# Shaping a minibinder against AcpT

A tryptophan, with its broad, flat indole ring, marks one side of this binding site on AcpT, a 4'-phosphopantetheinyl transferase from Enterobacteriaceae. Every structure and binding change described here is a computational prediction, not an experimental observation.

Target sequence: MYRLLRGKVSDYIDAQAAGRALLERAIFPAVLPEITRNPNGKPGFARGYPLWFNISHSGDDIVLLLSDEGEVGCDIEVIRPRKNSQRIVESVFSPGEQAQIAAAEDKLVAFWQIWTRKEAMLKQAGSQIWRIADFDSCLPTPLFLAQLRWSENRIVTLCTPTPFSAQENDFIVK

Starting minibinder, 77 residues: KEVKKEEYKENGKEVVKMYVEKGDTKINLVAKEQEDGSFFVDTVELIGEDDDSLKISADFYAKDKEELEEMAKYALQ

Folding the sequences together gives this model.
């Protein structure tokens, strides 16, 4: 089972409050159990609780992915103009990923598509964000990645332990 | 191996800004104190050339400022 929610951070005091509200809605009518953290600070439920979740926000957008099938990761980003700093590109992207960006018709979209795949994989693994270079989206993986665009300038990427696909209308608005 | 830190209060809660540098890797992060005394890192900023940077979703917690600093130090190993 997979459940998707979205909201606006501006409807809440901050992003943490928004994420909590989405999580409460996602598990309704169950009472929200204690939120714990893994060694890298990823929030989750206590050992033995049969649900996994991940939350991402960018600007005013916040999304939540919930599952009973194992650890999940998600990432949302606004597709925004940027300089293609060589330092950032070389520190983050593998040679294969760099080649994909260079070959793309829309290099800006390719940048954010690859970035969100890497972040979703990293977050599924419960890793630390500064290890993003260790998550090469060109390499084979037993995990499943789903990627969608919404509002023309948002990319959402989901990383799941079993096959899952999503469309914008699958997100419950909270 | 450089860690620079600025601390201030926002709405009665501590905010910690950290700049972490090791070799060619340069990172800014901002952590905000929560009601339970933990610190929430909402975004991390990778610093590039020519005023370029990449802000990325982090969405993680440290139990206190000491743990936050330790996590940042290990990030650059």

That tryptophan is the target's W130. The site also includes a hydrophobic patch (I88, F111, W112, W115), a polar stretch from R82 to R87, and a strand carrying H57. Each design makes substitutions in the binder and is compared with the template, the best design so far.

## The hydrophobic patch and the H57 strand

Applied to the starting template, L54->R/M71->V is predicted to strongly disfavor binding. Strand residue L54 fills the target's hydrophobic patch, while helical M71 rests on target N40. The model cannot place the variant reliably, plausibly because arginine brings a charge into nonpolar surroundings.

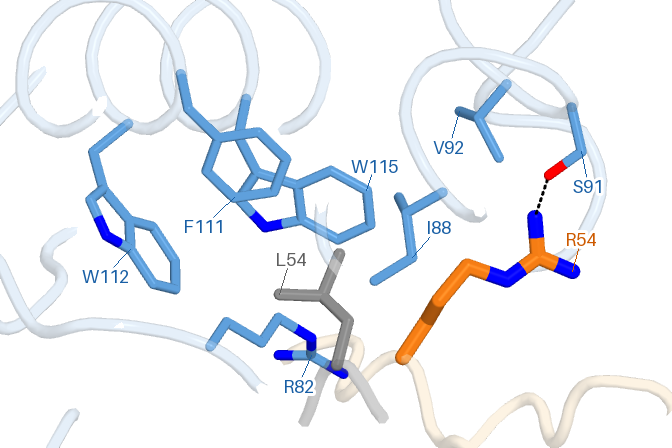
L54->R near target I88, F111, W112 and W115, with the old side chain gray, the new one orange and target residues blue. The close-ups each come from a single predicted structure, whose polar contacts are dashed; a bond that most other predictions lack is treated as absent in the text.

Relative to the template, D42->L/F60->D seems to greatly disfavor complex formation. Loop residue D42 hydrogen-bonds to target H57, which a leucine side chain cannot do, and F60 lies against target G41, where aspartate offers little nonpolar surface. No dependable pose emerges to tell these effects apart.

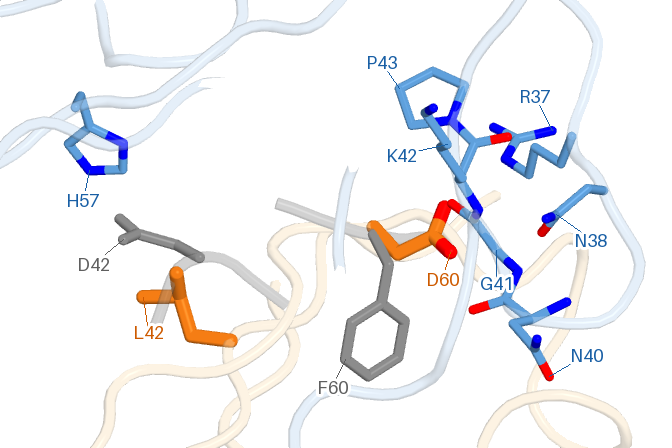
F60->D and D42->L laid onto the template's pose, near target G41, P43 and H57.

The T43->I/F60->M change increases the binder's predicted affinity. Strand position 43 makes no lasting contact before or after, but M60 keeps the contact with target G41 and also reaches I129. Methionine's flexibility may suit this gap better than a rigid ring. Both substitutions enter the template.

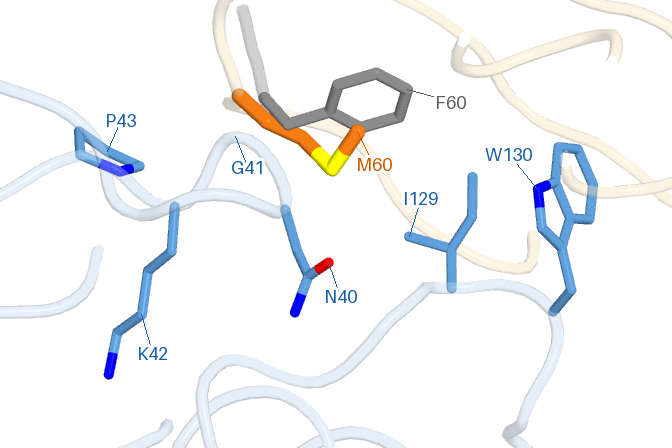
F60->M near target G41, I129 and W130.

## The loop facing R82 to R87

The E49->P/S53->P variant looks, in the model, like neither a better nor a worse binder. In this binder loop, P49 gives up glutamate's packing on target S85 and R87, while P53 retains the backbone hydrogen bond to R82. The template stays unchanged.

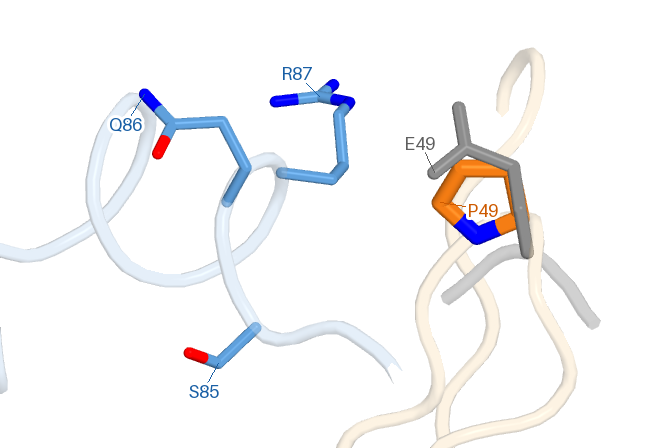
E49->P beside target S85, Q86 and R87.

For E49->G/D51->F/L54->M, we'd expect binding to be far weaker than the template's. Glycine removes the side chain lying on target S85 and R87, phenylalanine replaces an aspartate grazing K83, and methionine reshapes the contact with the hydrophobic patch. Without a reliable pose, the cause stays open.

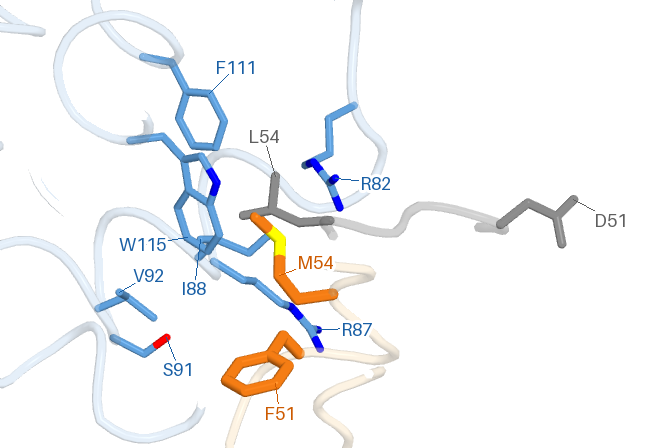
L54->M and D51->F near target R82, R87, I88, F111 and W115.

The modelled complex bearing D52->S/A62->W/K63->E is likely looser. Binder W62 gains packing on target N40 and G41, and E63 forms a salt bridge to R37. However, S52 keeps only its contacts with S85, losing aspartate's salt bridge to R82 and packing on K83 and I88. That loss may outweigh the gains.

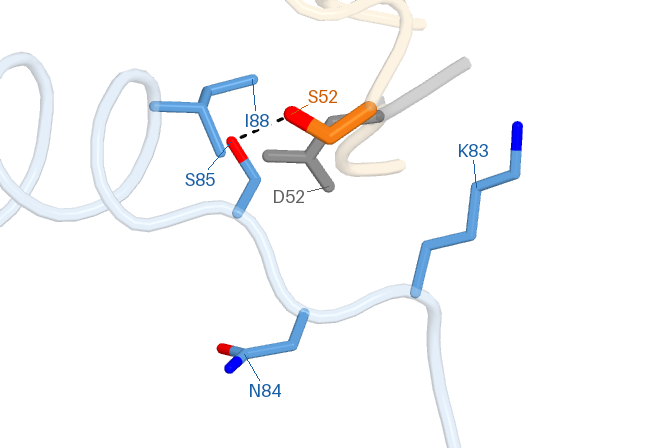
D52->S near target K83, N84, S85 and I88, with the old binder laid onto the new pose.

## Around W130

I27->F/M71->S is predicted to disfavor binding. Strand position 27 packs on target W130 with either side chain, and S71 trades glancing contacts with N40 and W130 for a hydrogen bond to Q128. Binder M60 meanwhile loses its hold on target G41 and I129, which may explain the decline.

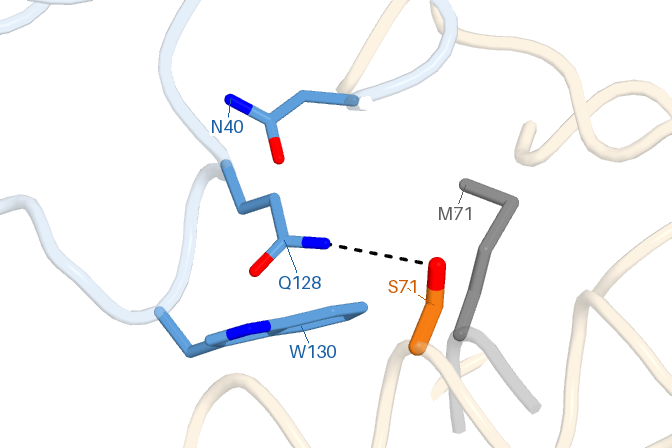
M71->S near target N40, Q128 and W130.

## Around S85, R87 and I88

In the model, E49->R/S53->N seems to strongly disfavor complex formation. Binder R49 leaves target R87 and only brushes S85, perhaps through charge repulsion. N53 loses the backbone hydrogen bond to target R82 that both serine and proline can make.

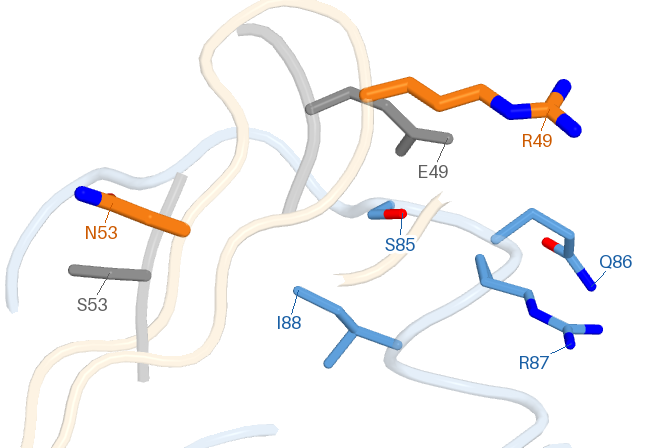
E49->R and S53->N near target S85, Q86, R87 and I88.

The E49->L/A72->V change decreases predicted affinity. Leucine still packs on target R87 but not S85, and helix position 72 makes no steady contact either way. Binder D50 and D52 lose hydrogen bonds to target K83 and S85, suggesting a disturbed loop, although proline's tolerance at 49 argues against simply blaming the missing glutamate.

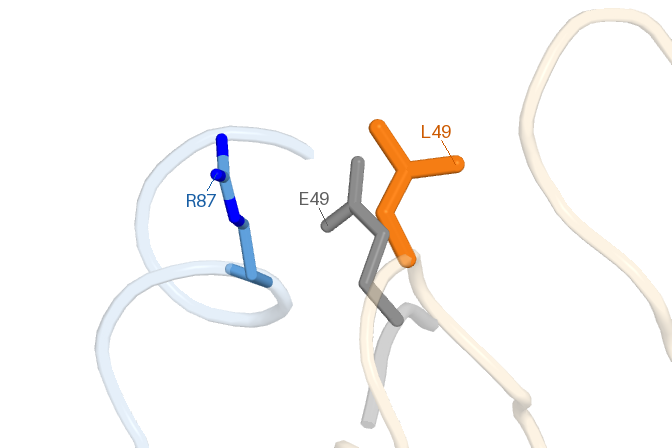
E49->L beside target R87, with the old binder laid onto the new pose.

The L46->V/A58->G variant looks like a much worse binder in the prediction. Strand residue L46 skims target I88, S91 and V92, whereas the shorter valine skims only I88. Loop position 58 has no steady contact in either form. These small differences hardly explain so large a drop, though glycine may loosen the backbone.

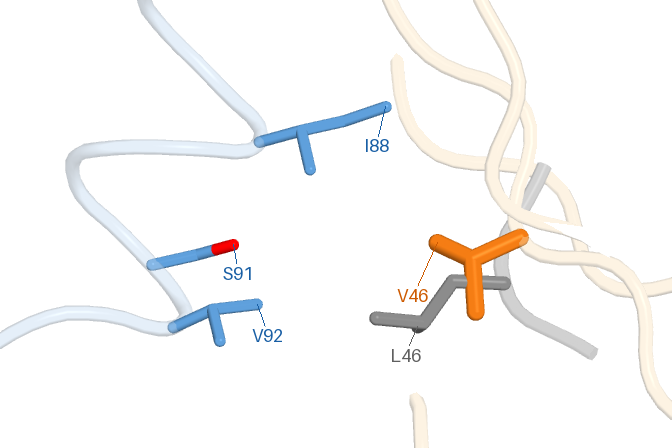
L46->V near target I88, S91 and V92.

For L54->I/A58->M, we'd expect weaker binding. Isoleucine still fills the hydrophobic patch but loses leucine's contact with target R82, while M58 adds packing on target L122, K123 and I129. Binder contacts with target S85 and Q128 also slip, so the new shapes may fit less well overall.

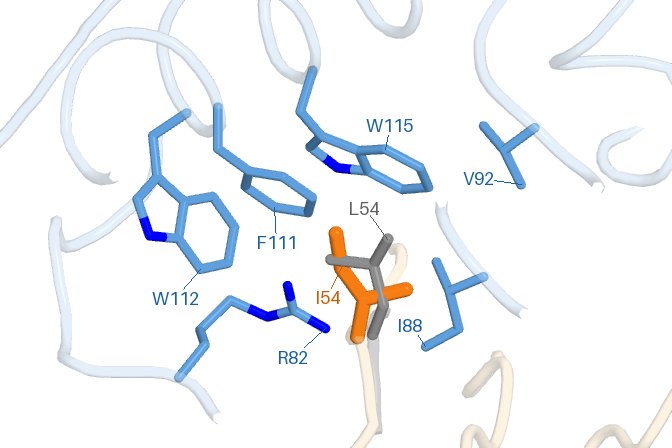
L54->I among target R82, I88, F111, W112 and W115.

## From K83 and R37 to V92

With D50->Y/E67->S, the computed complex is likely looser. Loop residue Y50 preserves the backbone hydrogen bond to target K83, but helical S67 cannot keep glutamate's salt bridge to R37. Binder D42 and D59 also lose their hydrogen bonds to target H57, so weakened polar anchoring is a plausible cause.

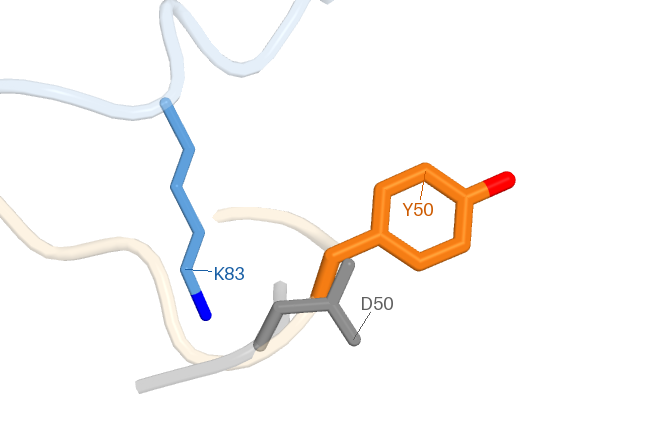
D50->Y beside target K83.

Applied to the template, G48->F/Y74->K/L76->A is predicted to strongly favor binding. Where glycine barely meets the target, strand residue F48 packs on I88, S91 and V92. In the binder's helix, K74 gives up tyrosine's hydrogen bond and packing with target Q128, and position 76 remains without steady contact. Covering more nonpolar surface with F48 is the likeliest benefit, though it is not tested alone. All three substitutions join the template.

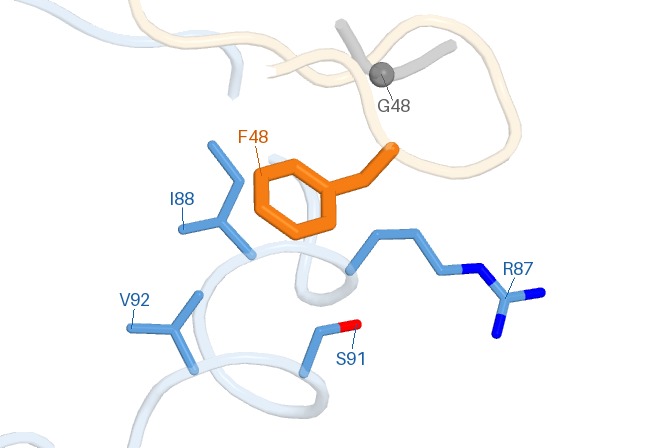
G48->F near target R87, I88, S91 and V92, with the old binder laid onto the new pose.

Relative to this template, D42->L/F48->W/D51->Y seems likely to greatly disfavor complex formation. Leucine again removes the side chain that hydrogen-bonds to target H57, tryptophan may crowd the surface around I88, and tyrosine adds bulk near K83. The model finds no trustworthy pose, leaving these explanations tentative.

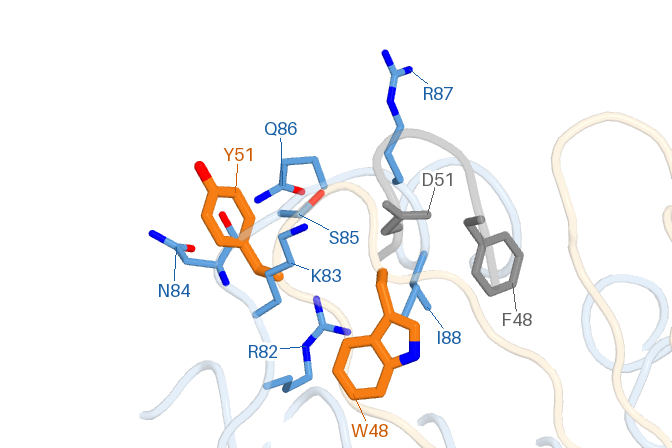
D51->Y and F48->W laid onto the template's pose, beside target residues R82 to I88.

## From R37 across H57 to W130

The S53->P/A62->I change increases predicted affinity. Binder P53 makes a backbone hydrogen bond to target R82, where serine in this template merely grazes I88. Strand residue I62 extends a light contact with target R37 to N40 and G41. The pose shifts, and binder D36 and Q34 gain bonds to target R37 and Q16. Proline may steady the loop, but it comes with no net gain alongside E49->P, so its partner or context probably matters. Both substitutions are carried forward.

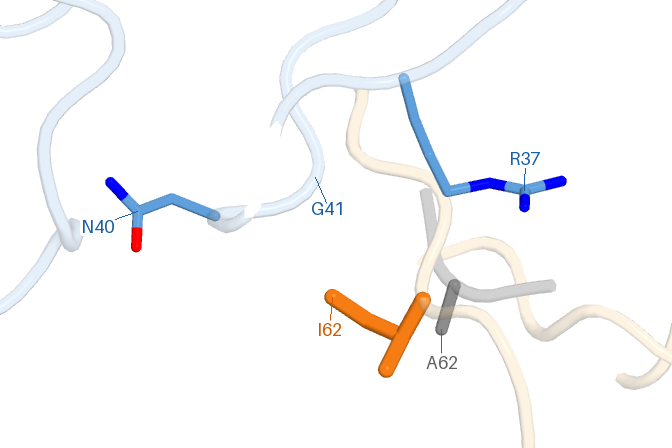
A62->I near target R37, N40 and G41.

The D59->I/M71->I/A75->P variant is modelled as a much worse binder. Strand residue I59 still packs on target I55, and I71 on W130, but P75 nearly loses alanine's contact with W130. The contacts explain little, although proline could distort the binder's helix.

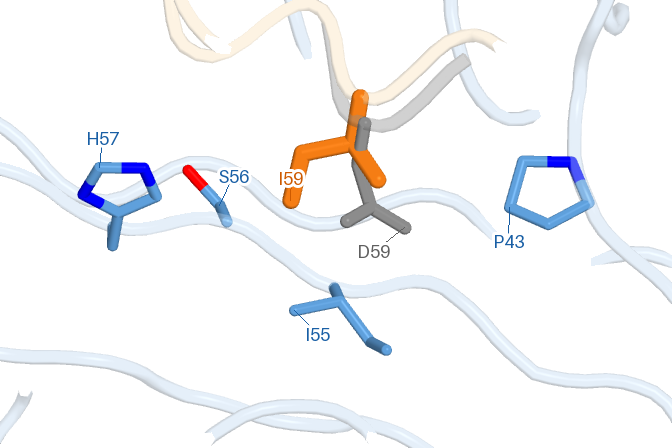
D59->I near target P43, I55, S56 and H57.

For D42->E/K74->Y, we'd expect far weaker binding. E42 retains the hydrogen bond and packing with target H57, and Y74 gains contacts with W130 and R131. Yet the pose shifts, separating binder I43, V44 and F48 from target H57, I129 and I88, respectively. The local gains may come at the expense of the wider fit.

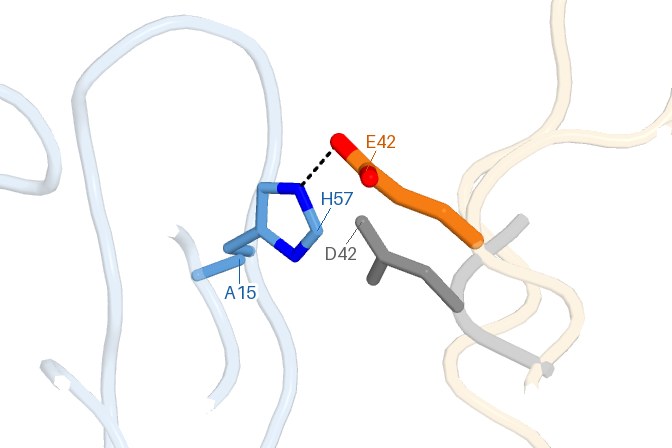
D42->E near target A15 and H57.

The predicted complex bearing F48->G/Y61->F/A75->G is likely much looser. G48 abandons the ring's packing on target R87, I88, S91 and V92. Strand residue F61 keeps its packing on R37 and P43 but lacks the hydroxyl to bond with Q16, and G75 scarcely reaches W130. The result supports a role for F48 without isolating it.

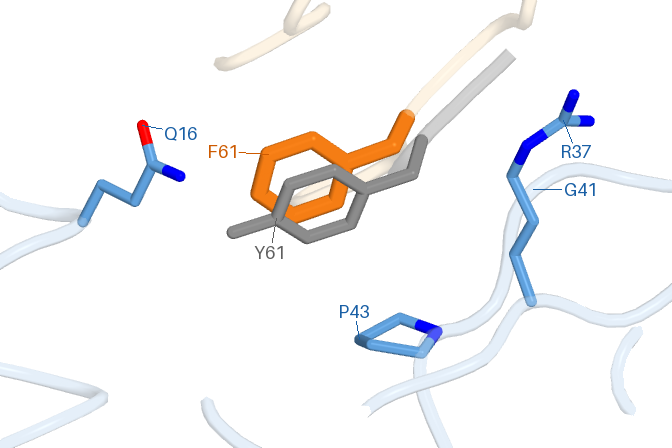
Y61->F near target Q16, R37, G41 and P43.

## The interface as a whole

The best design carries T43->I/G48->F/S53->P/F60->M/A62->I/Y74->K/L76->A. It is predicted to bind far better than the starting design, with a confidently modelled interface.

Its sequence: KEVKKEEYKENGKEVVKMYVEKGDTKINLVAKEQEDGSFFVDIVELIFEDDDPLKISADMYIKDKEELEEMAKKAAQ

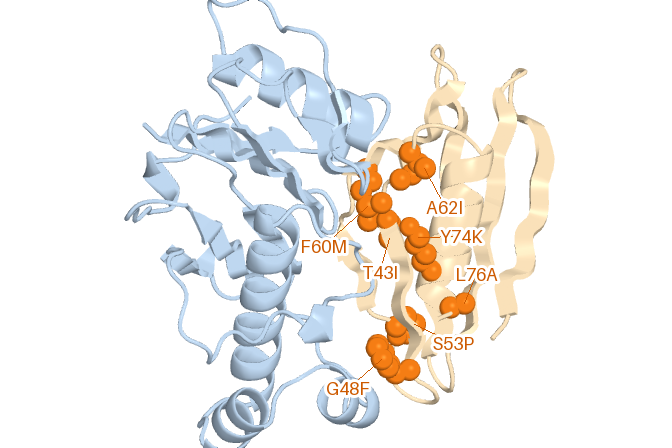
The whole final complex, with the target pale blue, the binder pale orange and side chains that differ from the start as orange spheres.

Because substitutions always come in groups, preferences at single positions are inferences. The predictions favor a well-fitted hydrophobic core: binder L54 and F48 on the target patch around I88, and V44, I56 and M60 on target I129. Binder M71 and A75 hold the helix against target W130.

Around that core, they favor specific polar partners: binder D42 for target H57, Y61 for Q16, D36 for R37, and a loop with D51, D52 and P53 along target R82 to R87.

They argue against charge or reshaping at binder position 54, glycine or tryptophan at 48, arginine at 49, aromatic rings at 51, and proline or glycine at 75. Extra contacts tend not to help when the rest of the interface loses its fit.